Biochemist: The target is a DUF3019 domain-containing protein from Colwelliaceae.

Target sequence: MRFLVSLIMFSLLFISNINKSFAVSDNKFSALPNKCVLNNKDANCNTEVTLSWELESAQSICVLKNDEIIFCQNKTLKGTHTIRISSNKSLLFKLVEMDSLVELSKIKFNLLYLGKTSSKRRKLPWQIL

Starting minibinder: SLTINLYEYEVRVIMIDDDGNEHRFLIILHATQYRYTDDETGEVSVEYEFEHTPENLDDPGATVFVSPGLLDQIIEDFLASD

Predicted starting complex, target first:
């Protein structure tokens, strides 16, 4: 009885230590631009998007666009990749580890369309030039 | 003769995302007007150069592409506002 309780307590502590030792990586993943503004919802966004990453340690990665692999790179610490998009819907970019497909980061590329507007016209003085 | 005029055209726009959420944007159109007057005939011709600066007021860290269709609409509105 006493050894069984001790083994269970040791196993629970071991499980907790495993959970505590699993560090969340601070990986940076960005898109430039990350938003596209359109005059109406029937329009396509056509632009180049530069994806950038900076990892805590060199590792092999793939980038997915809406769950489709668009490129992969072996043993990279940081880098950029430029793609041309044409879409009438927002896109989801994911950064994954190449072999495990574990998600490291994700970015939504948002499409937005025109709603309400207001405007103001202002003439500048010569001296500001 | 040549006259140069500078304008700022502030466009405050609500943009709507896929989920129907509203985002506040400020798009500033910077217009440089070149006004050429023929000193002999008095004929005038006008040319413009445009630059724009978009800002998402609800997400200042966002980087924004303004589509050519929206930009053309803003330019047309500026020209009509004279």
């Amino acid at each position: 009885m006493r050894f069984l309780v001790s083994l269970i307590m040791f196993s629970l502590l071991f499980i907790s230590n495993i959970n505590k030792s699993f560090a969340v990586s601070d990986n940076k993943f960005s898109a430039l631009p990350n938003k596209c503004v359109l005059n109406n919802k029937d329009a396509n966004c056509n632009t180049e998007v530069t994806l950038s990453w900076e990892l805590e340690s060199a590792q092999s990665i793939c980038v997915l666009k809406n769950d489709e692999i668009i490129f992969c790179q072996n043993k990279t610490l940081k880098g950029t990749h430029t793609i041309r998009i044409s879409s009438n819907k927002s896109l989801l970019f994911k950064l994954v580890e190449m072999d495990s497909l574990v998600e490291l980061s994700k970015i939504k590329f948002n499409l937005l369309y025109l709603g309400k507007t207001s405007s103001k016209r202002r003439k500048l003085p010569w001296q500001i030039l | 003769s040549l006259t140069i005029n500078l304008y700022e055209y502030e466009v405050r726009v609500i943009m709507i995302d896929d989920d129907g959420n509203e985002h506040r944007f400020l798009i500033i159109l910077h217009a440089t007007q070149y006004r050429y007057t023929d000193d002999e005939t008095g004929e005038v011709s006008v040319e413009y150069e445009f630059e724009h600066t978009p800002e998402n007021l609800d997400d200042p860290g966002a980087t924004v592409f303004v589509s050519p269709g929206l930009l053309d609409q803003i330019i047309e509105d500026f020209l009509a506002s004279d």

Structural biologist: Every structure and outcome here comes from computation, so the verdicts are predictions rather than measured affinities.

Biochemist: The first mutant is Q73H. Gln73, in the binder's helix, only grazes the target's Asn39 and Leu114. What does Q73H do to predicted affinity?

Structural biologist: Lowers it, so the starting design stays. Histidine grazes the same residues. Elsewhere, the binder's Asp17 loses contact with target Leu112, and its Asp82 loses a salt bridge to target Arg121. Those losses may matter, but the contacts at position 73 don't explain the drop.

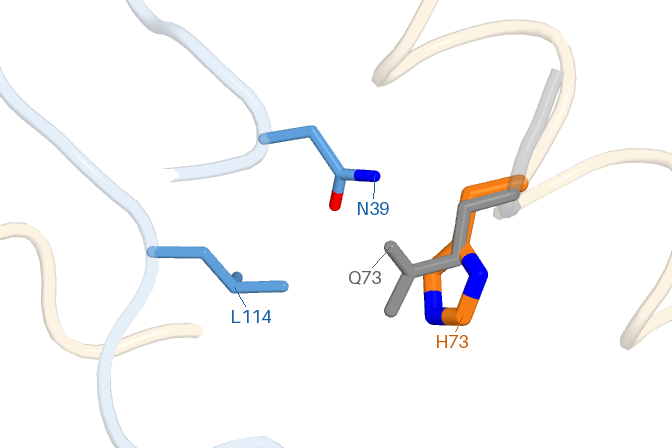
Q73H beside target Asn39 and Leu114, with the old side chain in gray, the new one in orange and target residues in blue. These views use one predicted model apiece and draw its polar contacts as dashes; the text follows the consensus of the predictions, so the two can differ.

Biochemist: Val13, in the binder's first strand, rests against target Leu114 and Thr117. Is the V13S mutant predicted to be a stronger binder?

Structural biologist: Yes, stronger, and V13S is carried forward. Serine gives up Leu114 but stays against Thr117, hydrogen bonding to it and to the backbone of target Lys116. A small hydroxyl probably suits this polar stretch better than valine's methyl groups. The binder's Asp19 also gains a salt bridge to target Lys108, while its Ile16 loses contact with target Gly115.

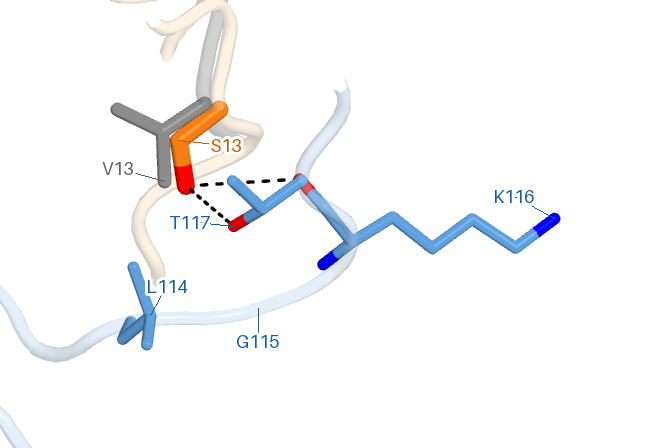
V13S with target Leu114, Gly115, Lys116 and Thr117.

Biochemist: Now Q73H on top of V13S, with the glutamine still skimming target Asn39 and Leu114. Does it outperform the best design so far in predicted binding?

Structural biologist: No, they perform alike, and Gln73 stays. Histidine just brushes Leu114. Its earlier penalty doesn't recur, but it offers no gain in either setting.

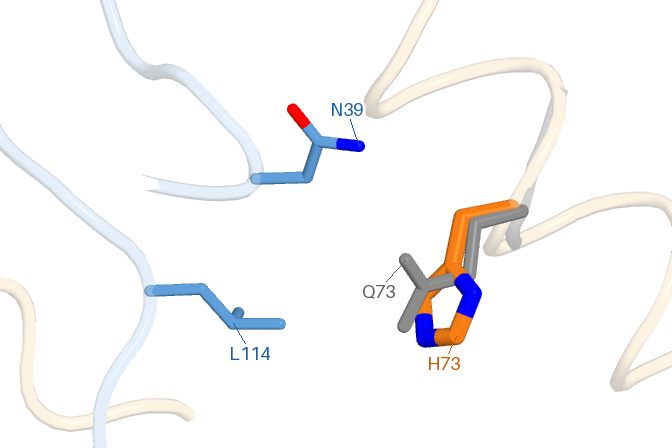
Q73H near target Asn39 and Leu114.

Biochemist: Asp82, the binder's last residue, lies against target Arg121 and forms a salt bridge with it. Will the target be bound less tightly after D82Q, according to the prediction?

Structural biologist: No, about equally tightly, so Asp82 remains. Glutamine still lies against Arg121 and hydrogen bonds to it. A neutral partner seems to serve as well as a charged one here.

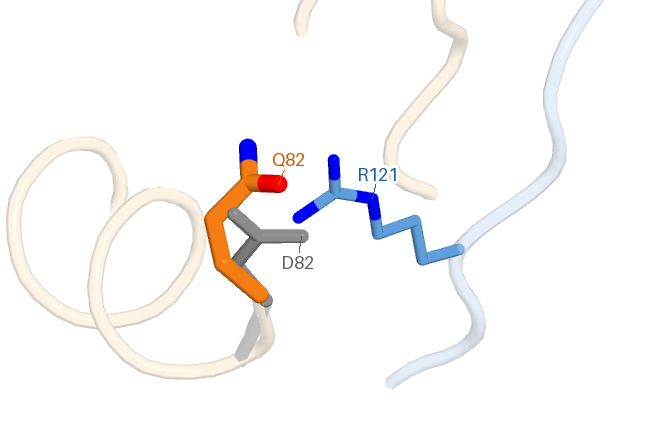
D82Q with target Arg121.

Biochemist: Tyr9, in the binder's first strand, hydrogen bonds to target Ser119 and lies along Ser119, Lys120 and Arg121. What does Y9F do to computed affinity?

Structural biologist: Nothing meaningful, and tyrosine is kept. Phenylalanine loses the hydrogen bond but covers the same residues, which suggests that the hydroxyl adds little.

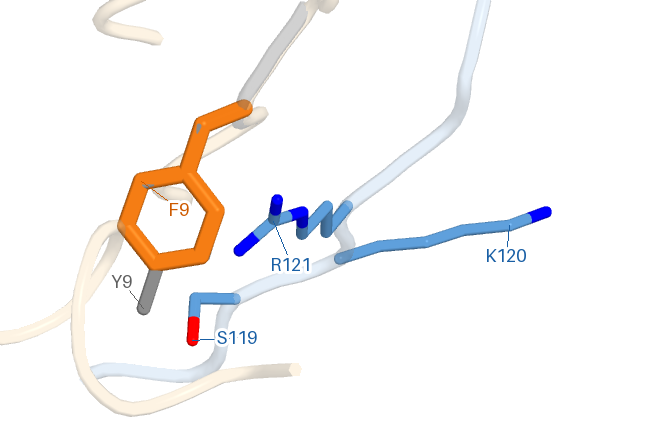
Y9F alongside target Ser119, Lys120 and Arg121.

Biochemist: Asp19, in a binder loop, has that salt bridge to target Lys108. Is the D19E mutant expected to bind more strongly?

Structural biologist: No, it binds about as well in the model, so Asp19 stays. Glutamate makes the same bridge. A flexible lysine can presumably meet either length of acidic side chain.

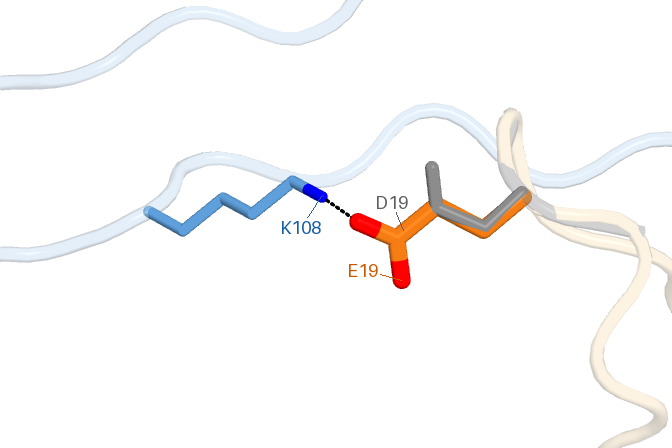
D19E with target Lys108.

Biochemist: Arg12, in the binder's first strand, pairs backbone to backbone with target Ser118. Does R12D outperform the best design so far in predicted binding?

Structural biologist: Yes, it does, and R12D joins V13S. Aspartate keeps the pairing with Ser118, extends it to target Ser119, adds further hydrogen bonds to both serines and forms a salt bridge with target Arg121. The target's residues 120 to 123 are all lysine or arginine, so replacing a positive charge with a negative one plausibly turns repulsion into attraction.

The strand pairing also shifts. The binder's Asn5 leaves target Lys123, and its Leu6 stops pairing with target Leu124. Its Leu2, Thr3 and Ile4 now engage the target's tip, at Leu129, Gln127 and Ile128 respectively.

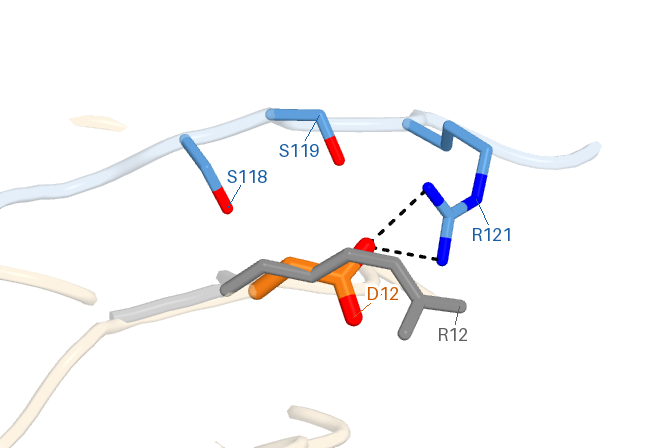
R12D with target Ser118, Ser119 and Arg121.

Biochemist: In this arrangement, the binder's Tyr9 lies along target Lys120, Arg121 and Arg122. Is the target predicted to be bound less tightly after Y9F?

Structural biologist: No, equally tightly, and Tyr9 stays. Phenylalanine touches the same residues, though a hydrogen bond from the binder's Asp12 backbone to target Ser118 disappears. The hydroxyl looks dispensable in both arrangements.

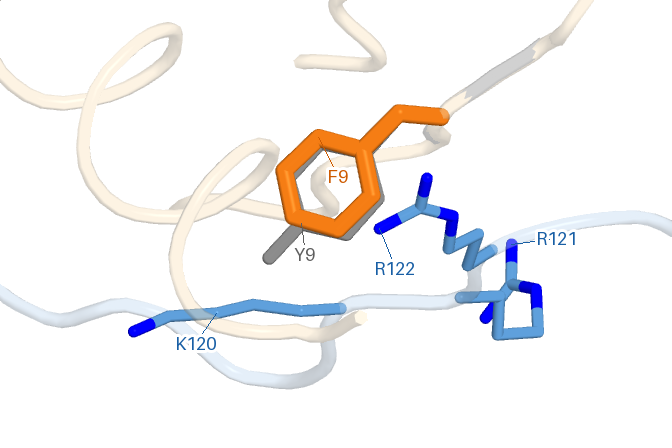
Y9F alongside target Lys120, Arg121 and Arg122.

Biochemist: Val11, on the same binder strand, makes only glancing contact with target Thr117 and Ser119. What does V11Q do to predicted affinity?

Structural biologist: It holds steady, so valine remains. Glutamine settles against Thr117, but the binder's Glu10 no longer rests on target Lys123, and Asp12 loses that same hydrogen bond to Ser118. The small gain and losses may cancel.

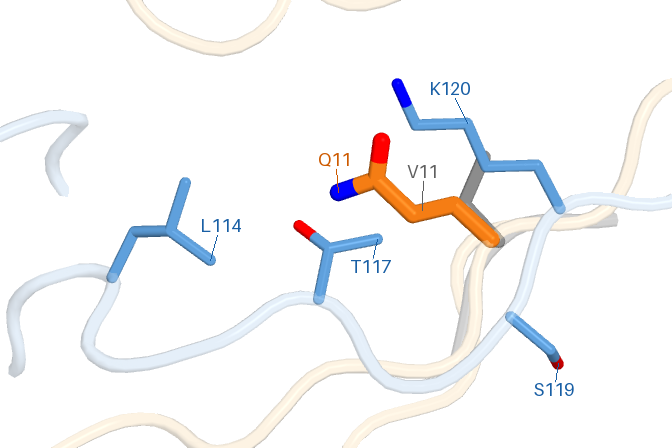
V11Q near target Leu114, Thr117, Ser119 and Lys120.

Biochemist: Asn5, near the start of that strand, sits against target Gln127. Is the N5D mutant a stronger binder in the model?

Structural biologist: No, it's predicted to bind about as well, and N5D isn't kept. Aspartate turns to target Lys123 and forms a salt bridge. The binder's Leu6 pairs with target Leu124 again, and its Tyr7 meets target Arg121, while its residues 2 to 4 lose contacts at the target's tip. The new charge pair seems to trade one arrangement for a comparable one.

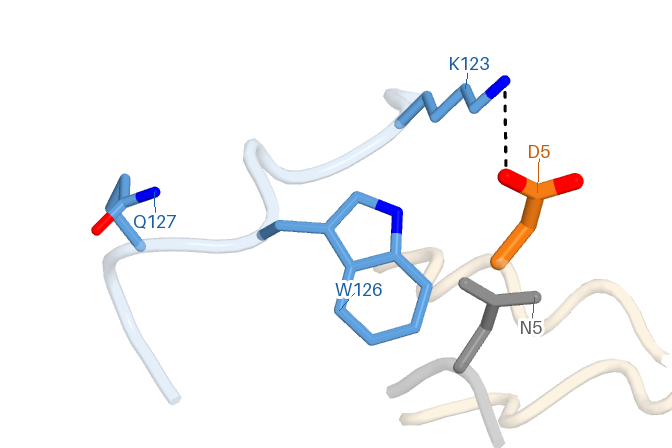
N5D with target Lys123, Trp126 and Gln127.

Biochemist: Phe65, in the binder's fourth strand, covers target Pro33, Cys36 and Thr47, while its backbone pairs with target Lys35 and Val37. Does F65N outperform the best design so far in predicted binding?

Structural biologist: No, it underperforms, so Phe65 stays. Asparagine keeps the pairing and touches the same residues, so the identity of its partners doesn't explain the result. A small polar amide probably covers this largely nonpolar patch less well than an aromatic ring. Farther away, the binder's Leu6 also stops resting on target Trp126.

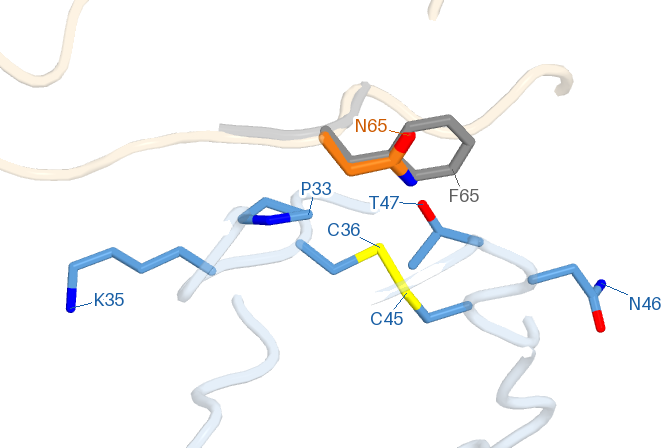
F65N with target Pro33, Lys35, Cys36, Cys45, Asn46 and Thr47.

Biochemist: The binder's Leu6 pairs with the backbone of target Trp126 and nestles against Trp126 and Ile128. Will predicted binding be less tight after L6P?

Structural biologist: No, equally tight, and leucine is retained. Proline, which has no backbone NH to donate, loses the pairing and rests on target Pro125. The binder's Tyr7 picks up target Leu124, while its residues 2 to 4 again lose contacts at the tip. That so much can change without a penalty suggests this end contributes little.

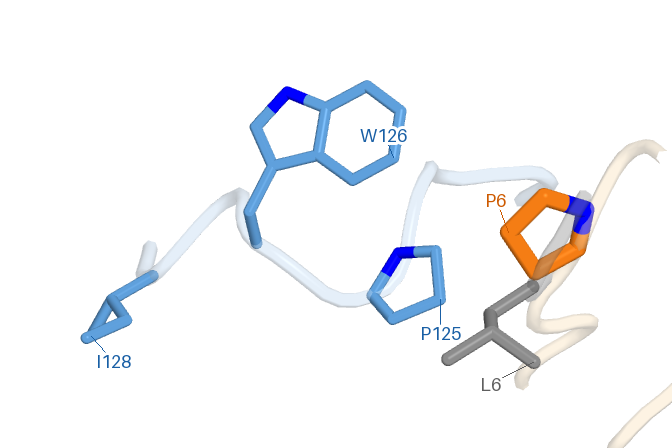
L6P near target Pro125, Trp126 and Ile128.

Biochemist: Ile16, late in the binder's first strand, pairs with the backbone of target Tyr113 and sits against Tyr113 and, in the current design, Gly115. What does I16Q do to computed affinity?

Structural biologist: Lowers it, so Ile16 stays. Glutamine keeps the backbone pairing but loses the side-chain packing, probably because a flexible polar group fits the tyrosine ring less well. The binder's Asp18 gains a hydrogen bond to Tyr113 and its Phe25 meets target Leu112, evidently without compensating. Other losses may contribute, including the binder's Asp12 bridge to target Arg121 and its Ile4 pairing with target Leu129.

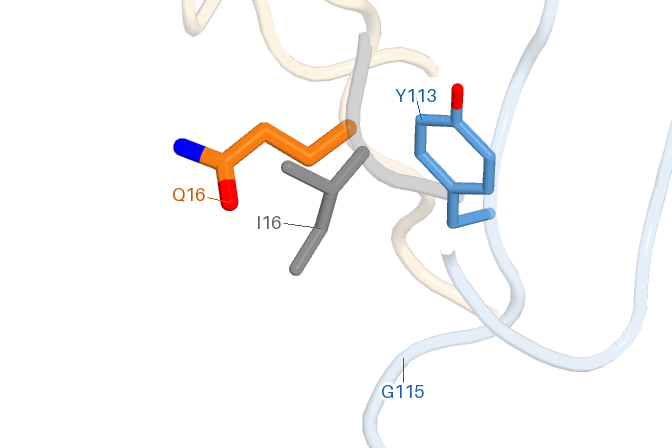
I16Q with target Tyr113 and Gly115.

Biochemist: The binder's Glu8 lies against target Lys123 and pairs with its backbone. Is the E8I mutant predicted to be a stronger binder?

Structural biologist: No, it comes out about the same, and Glu8 remains. Isoleucine pairs with target Arg122 instead and leans on Arg122 and Leu124. The binder's Asn5 returns to Lys123 and its Ile4 to target Trp126, as contacts at the tip are lost. This segment seems able to slide at little cost.

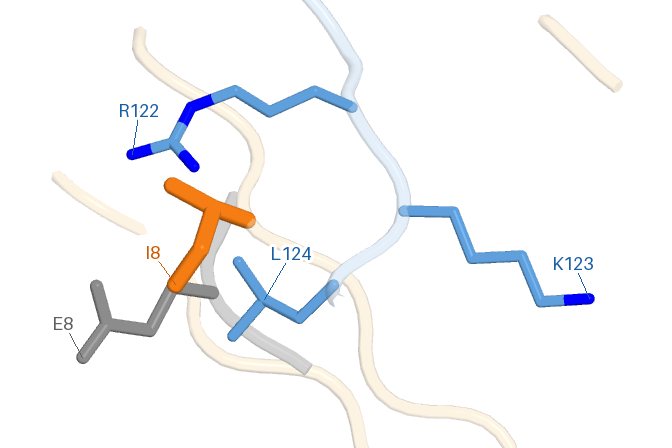
E8I with target Arg122, Lys123 and Leu124.

Biochemist: The binder's Asp82 now forms its salt bridge with target Arg122. Does D82A outperform the best design so far in predicted binding?

Structural biologist: No, they perform alike, so aspartate stays. Alanine hardly reaches Arg122, and the binder's Asp12 loses a hydrogen bond to target Ser118. Together with D82Q, this suggests that a salt bridge at the chain's end is worth little, perhaps because it is mobile and exposed to water.

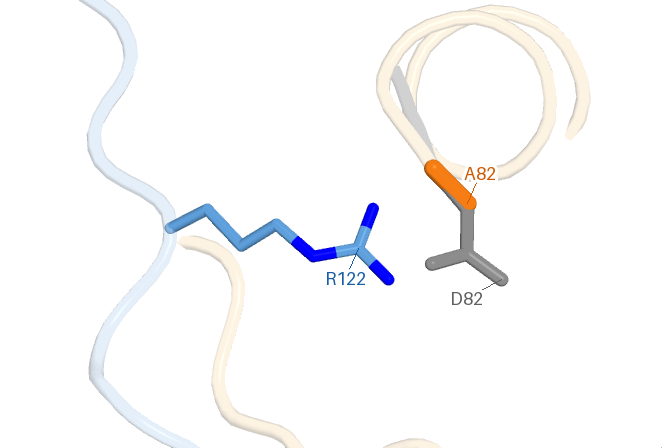
D82A near target Arg122.

Biochemist: Pro60, in a binder loop, has no consistent contact with the target. Is the target expected to be bound less tightly after P60E?

Structural biologist: No, equally tightly, and Pro60 is kept. Glutamate finds no lasting partner either, which probably explains the result. Nearby, the backbone of the binder's Gly61 gains a hydrogen bond to target Asn34, while its Thr63 loses contact with target Pro33.

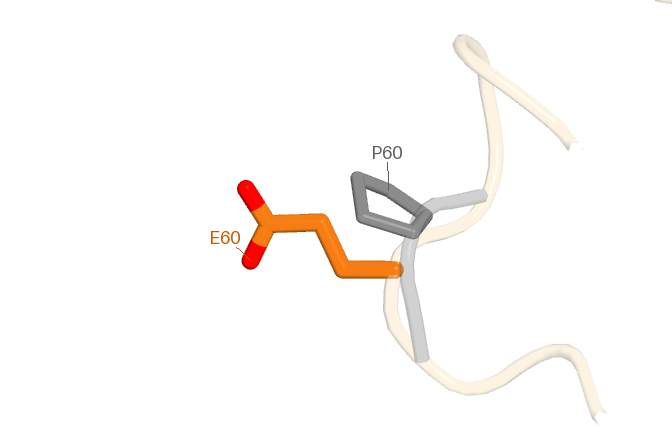
P60E, with no target residue close enough to be drawn.

Biochemist: Which design is best overall?

Structural biologist: R12D/V13S. It is predicted to bind far better than the starting design, and its interface is modelled with confidence.

Final sequence: SLTINLYEYEVDSIMIDDDGNEHRFLIILHATQYRYTDDETGEVSVEYEFEHTPENLDDPGATVFVSPGLLDQIIEDFLASD

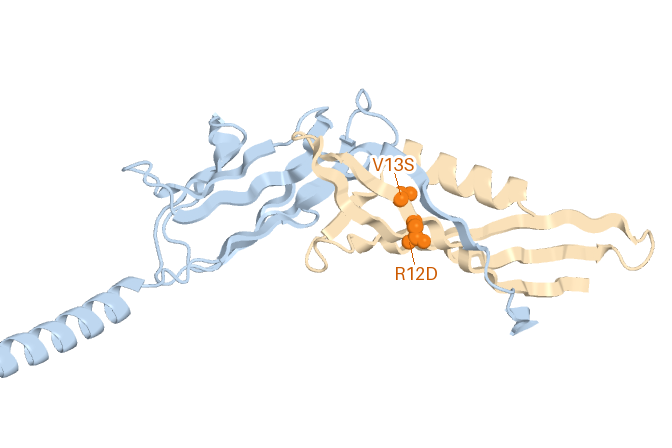
The final complex, with the target in pale blue, the binder in pale orange and the side chains that differ from the start as orange spheres.

Biochemist: So what does this target want from a binder?

Structural biologist: The predictions favor strand pairing in two places: the binder's first strand along the target from Tyr113 onward, and its fourth strand against target Asn34 to Val37. They favor nonpolar bulk beside those pairings, with Ile16 on target Tyr113 and Phe65 over target Pro33, Cys36 and Thr47. The binder's Met15, Phe25, Val64, Val66 and Leu70 also gather around target Val37, though no mutant tests them.

Where the target turns polar and basic, from Lys116 to Lys123, the predictions favor short polar side chains: serine at binder position 13 and aspartate at 12. Binder positions 5, 6, 8, 9, 11, 19, 60 and 82 tolerate the mutations tried without improving, so an extra contact or salt bridge is no guarantee of a gain. The choices to avoid are arginine at 12, polar amides at 16 and 65, and histidine at 73, which is neutral at best.